Biochemist: A tyrosine sits beside a proline in one loop of our target, a leucine-rich repeat domain-containing protein from Fontibacillus solani. The binder is a nanobody, numbered sequentially rather than by an antibody scheme.

Target: MISVHIPEGVTTIGEAAFHFCENLEYVNIPKSMMHIGRNAFDKCNRLQTITIPSDTISIGEAAFCNKGLQSIEVDENNPYYSSEDGILFNKDKTTLLAYPSQRKRPFYLVPSSVTEIADCDRMADIGQIFIPASVTKIGDDAFLGGIVMSIQTTLRIQARMGTCLIKIKPI

Starting nanobody: DVQLQASGGGSVQAGGSLRLSCVASQNVNSFHYVGWYRQVPGSQRERVALILPDGIIYAGSVEGRFTISRDNAKNSIYLQMNNLKPEDSAVYYCRALKERPYWGQGTQVTVSS

This is the structural model for those sequences.
Amino acid sequence: MISVHIPEGVTTIGEAAFHFCENLEYVNIPKSMMHIGRNAFDKCNRLQTITIPSDTISIGEAAFCNKGLQSIEVDENNPYYSSEDGILFNKDKTTLLAYPSQRKRPFYLVPSSVTEIADCDRMADIGQIFIPASVTKIGDDAFLGGIVMSIQTTLRIQARMGTCLIKIKPI
Amino acid sequence: DVQLQASGGGSVQAGGSLRLSCVASQNVNSFHYVGWYRQVPGSQRERVALILPDGIIYAGSVEGRFTISRDNAKNSIYLQMNNLKPEDSAVYYCRALKERPYWGQGTQVTVSS
Repeated sequence: MISVHIPEGVTTIGEAAFHFCENLEYVNIPKSMMHIGRNAFDKCNRLQTITIPSDTISIGEAAFCNKGLQSIEVDENNPYYSSEDGILFNKDKTTLLAYPSQRKRPFYLVPSSVTEIADCDRMADIGQIFIPASVTKIGDDAFLGGIVMSIQTTLRIQARMGTCLIKIKPI
Repeated sequence: DVQLQASGGGSVQAGGSLRLSCVASQNVNSFHYVGWYRQVPGSQRERVALILPDGIIYAGSVEGRFTISRDNAKNSIYLQMNNLKPEDSAVYYCRALKERPYWGQGTQVTVSS
């Protein structure tokens, strides 16, 4: 098991700090961690789980954009972020921030509170995704591979993307 | 360096009220969050209430009974505790997050049945 123990007192993981740590299987995020930088764990393709402590107030774009994650857990006392079933959200679940690429399920129902799905939110391993009408913004790389989708809220919209069927049904 | 001084604890019968105060040595408006935690002996400190830039959150066990507020002119944070129950008995701590976390000293709240 290849692991990293970040000492207590470290407050920042910099941009791309663990970029290309392809054999990293475990990292201990200390309670002192406040900032996780852009692409911090990019290409950490053996990192299966990560736990976000209660004082983390910023997570950069694509921090968890890798092929190994099965679960992202957030300390319940974190006031900025939350997790549900291993999926990373902001606290009020209006933004889906990261869907772990190795969270293998036949389908996923995006919560109706969500209005935005962030960039590099890999859902390519899901058979179907159901995006509620509340979602008005989907990041450019949300579905890996550059699929771009326009969402119109006044009419029923259906789209098929790669191997995924996406049905958007405005009310 | 931020210093926090908590006060206002005491003893009260169930159903009573107390108001906790925490005075900071700096303007509390720029903190990432400020708020109150409590601890029963033998347990970890638990979150009670926080003020964030974007809102206020409460622990489920105190929602509707406790109100957190701040006064930026006095560098102070308050916790109004109403309808107190014996399970609210604990040492209460104020906490502020800036470049690192800062804690006030504890103030004891005891609620008798």

Structural biologist: All structures and binding changes here are computed, not measured. Each variant is compared with the parent sequence, meaning the best design so far. The starting nanobody has no reliable placement on the target.

Biochemist: What does R100Y do in the nanobody's CDR3?

Structural biologist: Predicted binding is weaker. An aromatic ring replaces a positive charge, but neither version docks convincingly, so contacts offer no explanation.

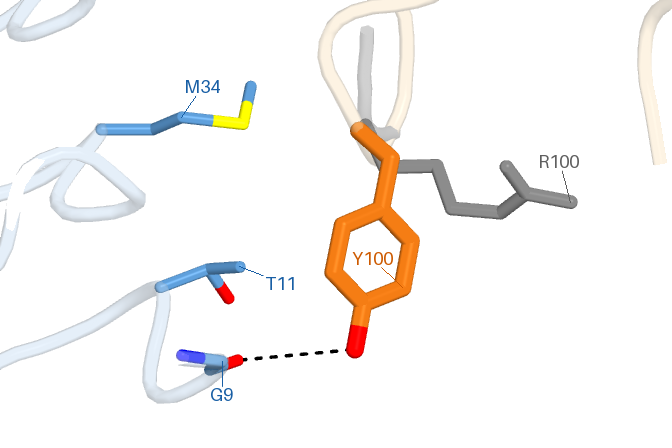
R100Y near target G9, T11 and M34, with the old side chain gray, the new one orange and target residues blue. Only one of the repeated predictions is pictured each time, with dashes for its possible hydrogen bonds; the text follows the consensus of the predictions, so the two can differ.

Biochemist: And L97V, in the same loop?

Structural biologist: It ranks lower. Valine is still hydrophobic but has less reach. With both placements uncertain, I can't point to a lost contact.

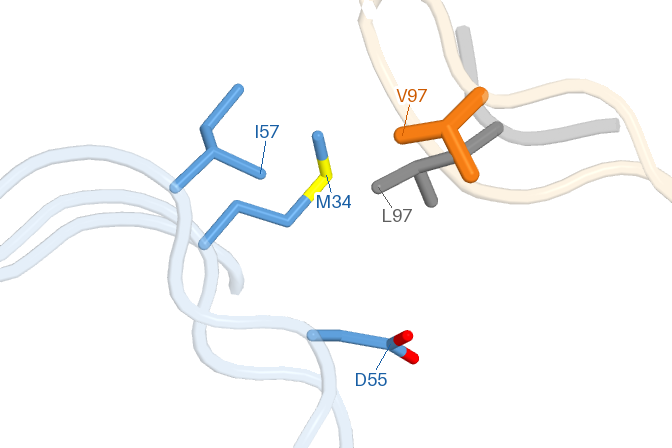
L97V with target M34, D55 and I57.

Biochemist: What about L52Q in CDR2?

Structural biologist: This replacement is predicted to weaken binding. It puts a polar amide where a hydrophobic side chain was, and the binding mode remains unresolved.

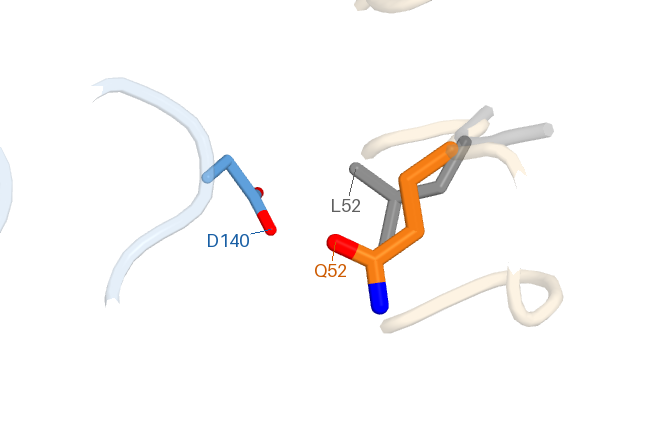
L52Q near target D140, with the old binder laid onto the new pose.

Biochemist: How does I57W fare in the nanobody's CDR2?

Structural biologist: The variant is predicted to bind more weakly. Tryptophan adds considerable bulk, but there is no trustworthy complex in which to judge its fit. The starting sequence remains the parent.

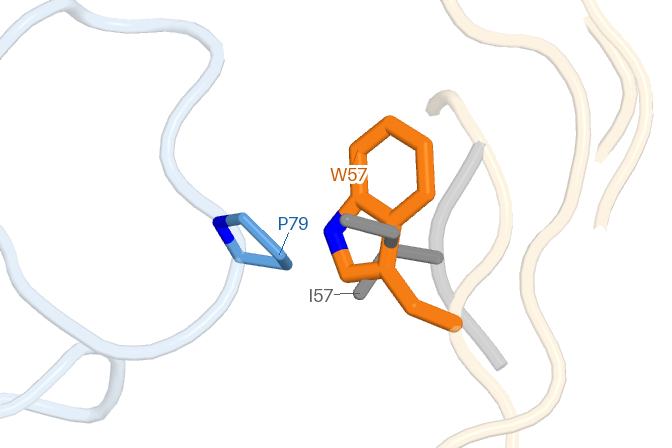
The binder's I57W replacement beside target P79.

Biochemist: And P53K, also in CDR2?

Structural biologist: Predicted binding is stronger, and this becomes the parent sequence. The nanobody now has a definite placement, yet its K53 makes no consistent contact with the target. Proline restricts the backbone, so removing it may let CDR2 take a more suitable shape, though that is an inference.

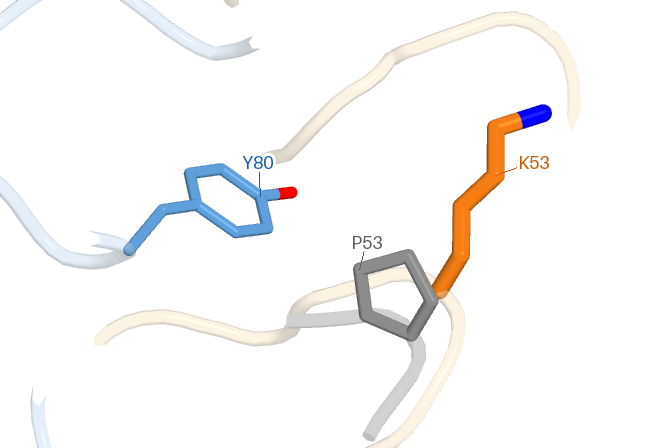
P53K with target Y80.

Biochemist: With K53 in place, what does L97R do?

Structural biologist: It ranks much lower. In the parent, the binder's L97 rests against target M34 and D55, and with arginine the placement becomes unreliable. A nearby aspartate might seem inviting for a positive charge, but leucine's nonpolar fit against the methionine probably matters more.

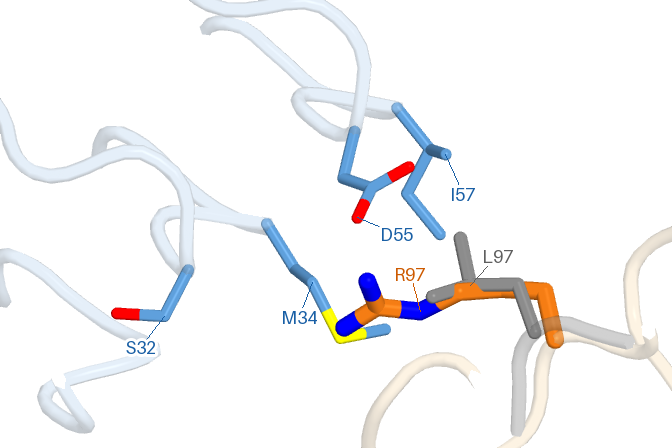
L97R laid onto the earlier design's pose, with target S32, M34, D55 and I57.

Biochemist: What about E99D in CDR3?

Structural biologist: The ranking is essentially unchanged, so the parent keeps E99. Both acids only graze target T11 and M34, leaving little for a shorter side chain to gain or lose.

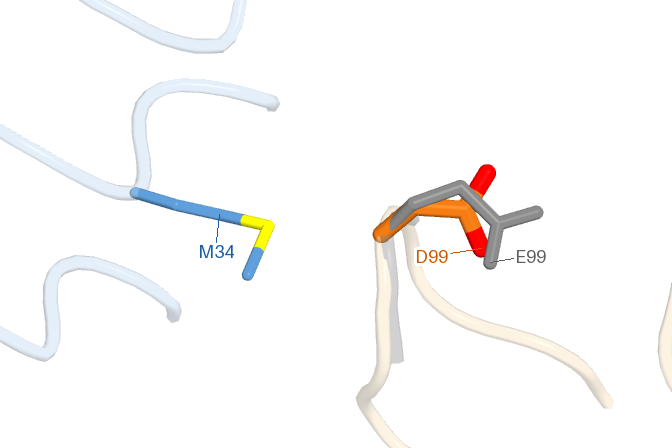
E99D with target M34.

Biochemist: And K98D, a charge reversal next door?

Structural biologist: Predicted binding is about the same, and K98 stays. Either residue merely brushes target M34, which may explain why charge matters little. Elsewhere, the binder's framework residues R45 and R47 gain backbone hydrogen bonds to target N77, while R47 loses its packing against that residue, with no net benefit.

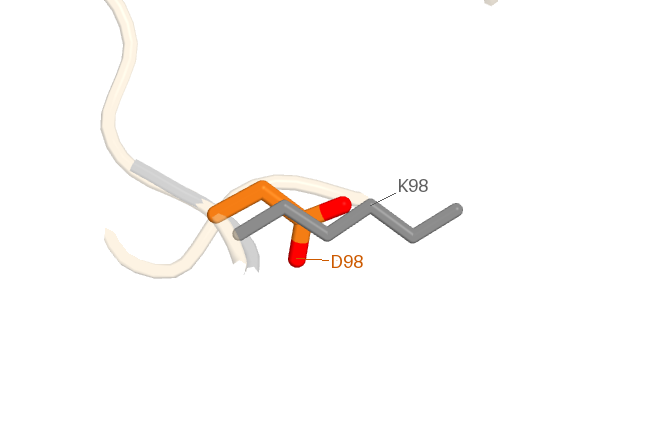
K98D, with no target residue close enough to be drawn.

Biochemist: What happens with R95F in CDR3?

Structural biologist: That is computed to be highly unfavorable. The binder's R95 forms a salt bridge with target D55. Phenylalanine has no charge to offer the carboxylate, and the variant has no dependable pose.

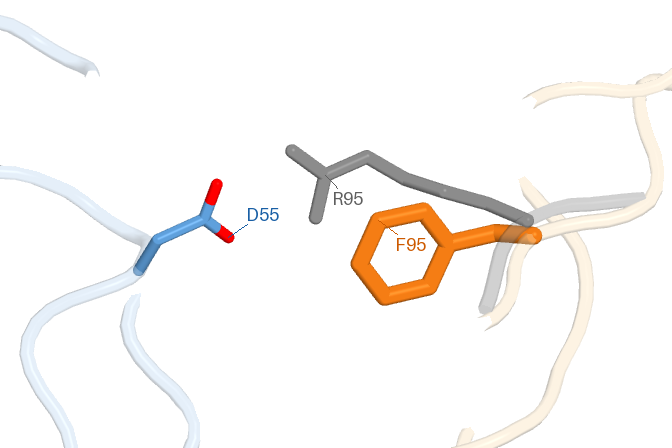
R95F laid onto the earlier design's pose, with target D55.

Biochemist: How about I57V in the nanobody?

Structural biologist: It ranks higher and is carried forward alongside K53. Isoleucine packs against target P79, whereas valine hardly reaches it, and the binder's R45 and R47 gain backbone hydrogen bonds to target N77. A smaller side chain may let the nanobody settle better, which would also fit tryptophan's lower ranking. But the same bonds appear with K98D to no advantage, so they are not a complete explanation.

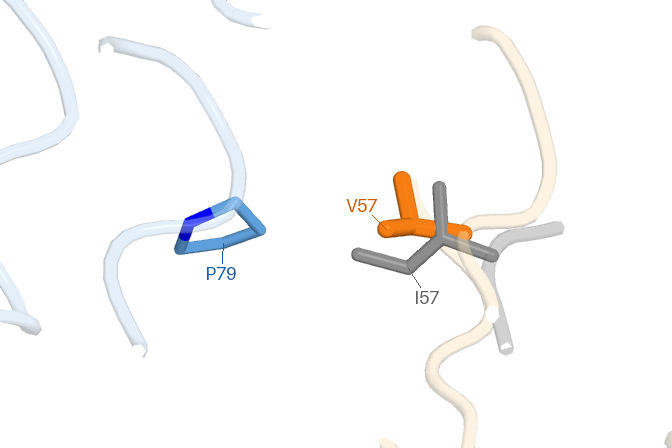
The binder's I57V replacement beside target P79.

Biochemist: What does Y33F do in CDR1?

Structural biologist: It is predicted to strengthen binding greatly, and F33 joins K53 and V57 in the parent sequence. Tyrosine hydrogen-bonds to target D55 and packs against target P79 and Y80. Phenylalanine gives up the hydrogen bond, keeps both packing contacts and adds one with the target's I57. My reading is that a wholly nonpolar ring sits better among these residues. A hydroxyl must shed water to enter an interface, and one hydrogen bond does not always repay that cost.

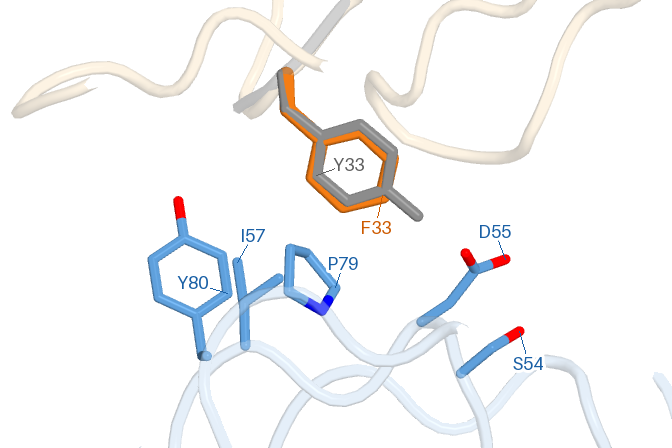
Y33F with target S54, D55, I57, P79 and Y80.

Biochemist: On that parent, what about L52E?

Structural biologist: Predicted binding is far weaker. The binder's L52 lies against the rings of target P79 and Y80, and with glutamate the docking becomes uncertain. Burying a charge there is probably costly, and glutamine's lower ranking also suggests a preference for a nonpolar side chain.

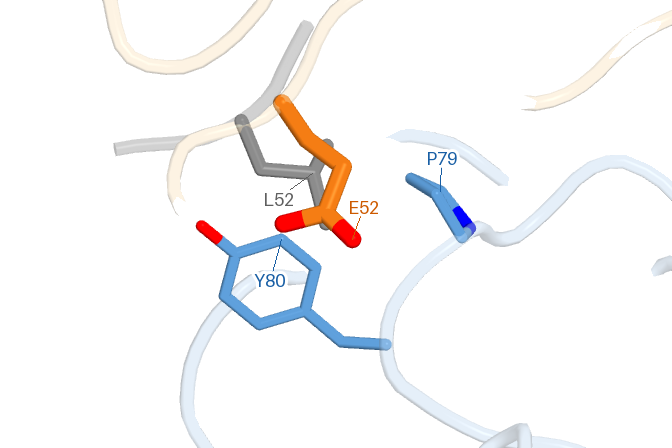
L52E with target P79 and Y80.

Biochemist: And R95Y?

Structural biologist: This variant is predicted to bind much more weakly. The salt bridge to target D55 disappears, along with any clear placement. Tyrosine can donate a hydrogen bond, but like phenylalanine it is neutral, so the two results suggest that arginine's charge is important.

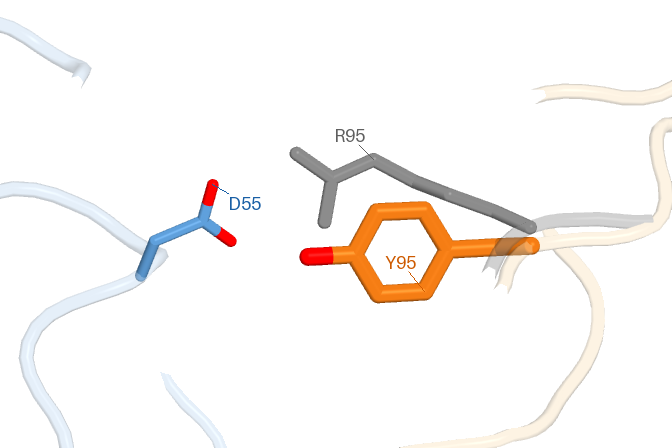
R95Y laid onto the earlier design's pose, with target D55.

Biochemist: How does L97Y compare with the parent?

Structural biologist: It ranks far below it. Leucine's packing against target M34 and D55 gives way to an unresolved complex. Since valine, arginine and tyrosine all rank lower than leucine, this spot seems to select for size and shape as well as hydrophobicity.

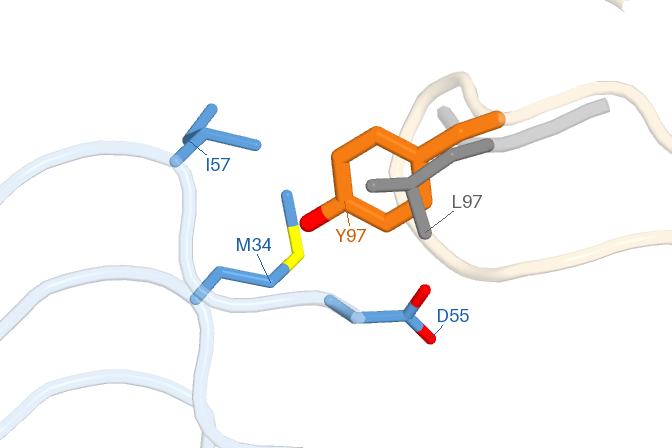
L97Y laid onto the earlier design's pose, with target M34, D55 and I57.

Biochemist: What about L52W?

Structural biologist: The replacement is computed to be strongly unfavorable. Tryptophan packs against target P79 and Y80 just as leucine does, but the binder's R45 and R47 lose their backbone hydrogen bonds to target N77. R47 also ceases to sit near target K91, a like charge, yet any relief is evidently insufficient. The large ring may shift the nanobody, so being nonpolar is apparently not enough here.

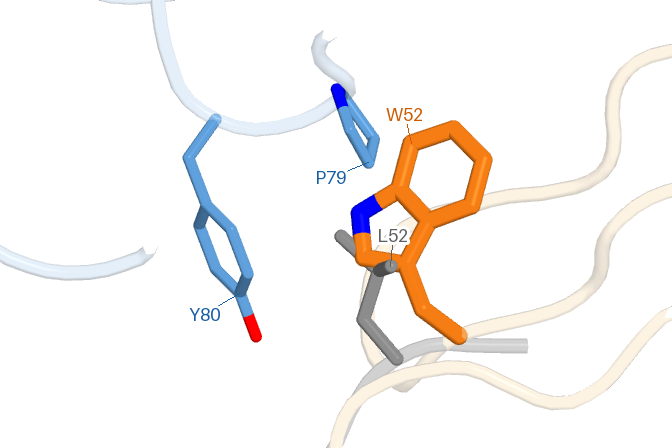
L52W with target P79 and Y80.

Biochemist: And K53P, restoring the original residue?

Structural biologist: It is predicted to weaken binding sharply. Lysine and proline both make only glancing contact with target Y80, but the binder's F33 loses its packing on target I57, and its R45 loses the backbone hydrogen bond to target N77. That supports an indirect effect, perhaps through the shape of CDR2.

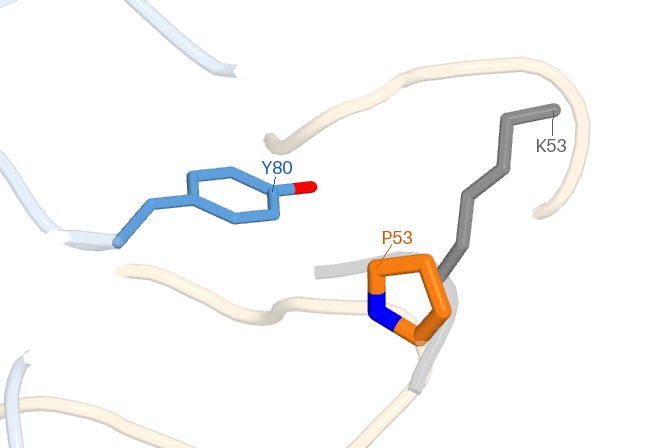
K53P with target Y80.

Biochemist: What does H32L do in CDR1?

Structural biologist: Predicted binding is much weaker. The binder's H32 packs against target M34 and I57, while leucine keeps only the isoleucine contact. Neighboring F33 also comes away from target Y80. Histidine's flat ring may span the two target side chains in a way that branched leucine cannot.

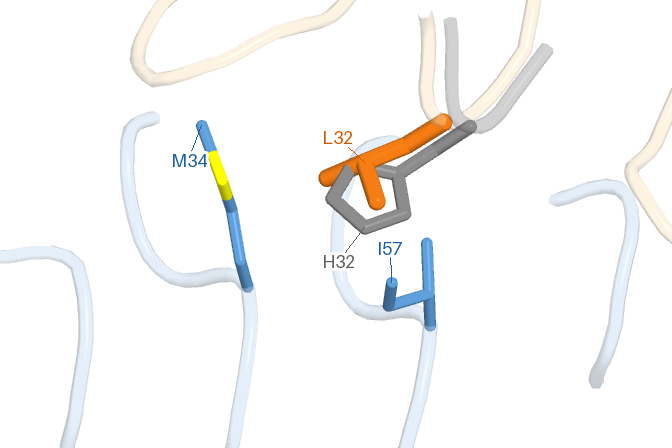
H32L with target M34 and I57.

Biochemist: Which design comes out best overall?

Structural biologist: The one carrying Y33F, P53K and I57V. It ranks far above the start, and its interface is predicted with confidence.

Final nanobody: DVQLQASGGGSVQAGGSLRLSCVASQNVNSFHFVGWYRQVPGSQRERVALILKDGIVYAGSVEGRFTISRDNAKNSIYLQMNNLKPEDSAVYYCRALKERPYWGQGTQVTVSS

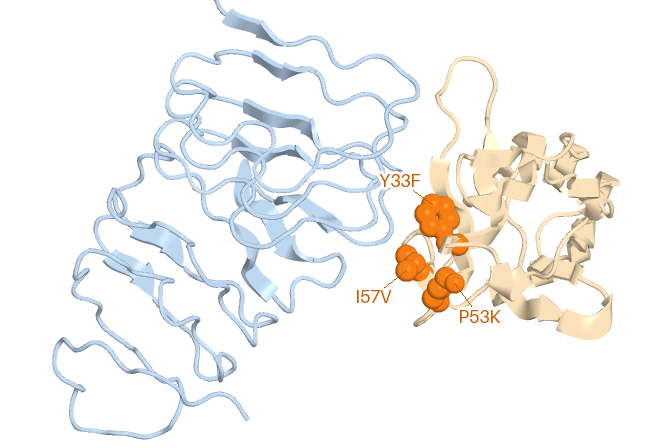
The final complex, with the target pale blue, the binder pale orange and side chains that differ from the start as orange spheres.

Biochemist: So what does this target want from a binder?

Structural biologist: The predictions favor closely fitted packing on its loops, plus a salt bridge. Target P79 and Y80 take the binder's F33 and L52, with L50 also on the proline. Position 33 prefers an aromatic ring without a hydroxyl, which also reaches target I57, and position 52 prefers a medium-sized aliphatic side chain. The binder's H32 ring spans target M34 and I57, its L97 fits against target M34 and D55, and its R95 supplies the positive charge for that aspartate.

The framework contributes too. The binder's R45 and R47 hydrogen-bond through their backbones to target N77, and R47 also bonds to the backbone of target E76 and N77, although replacements at those two positions are untested.

On the binder, the predictions favor lysine over proline at 53 and a small side chain at 57, while 98 and 99 tolerate the replacements tried. They argue against polar or bulky residues at 52, neutral aromatics at 95, leucine at 32, tyrosine at 100, and trading the leucine at 97 for something shorter, charged or aromatic.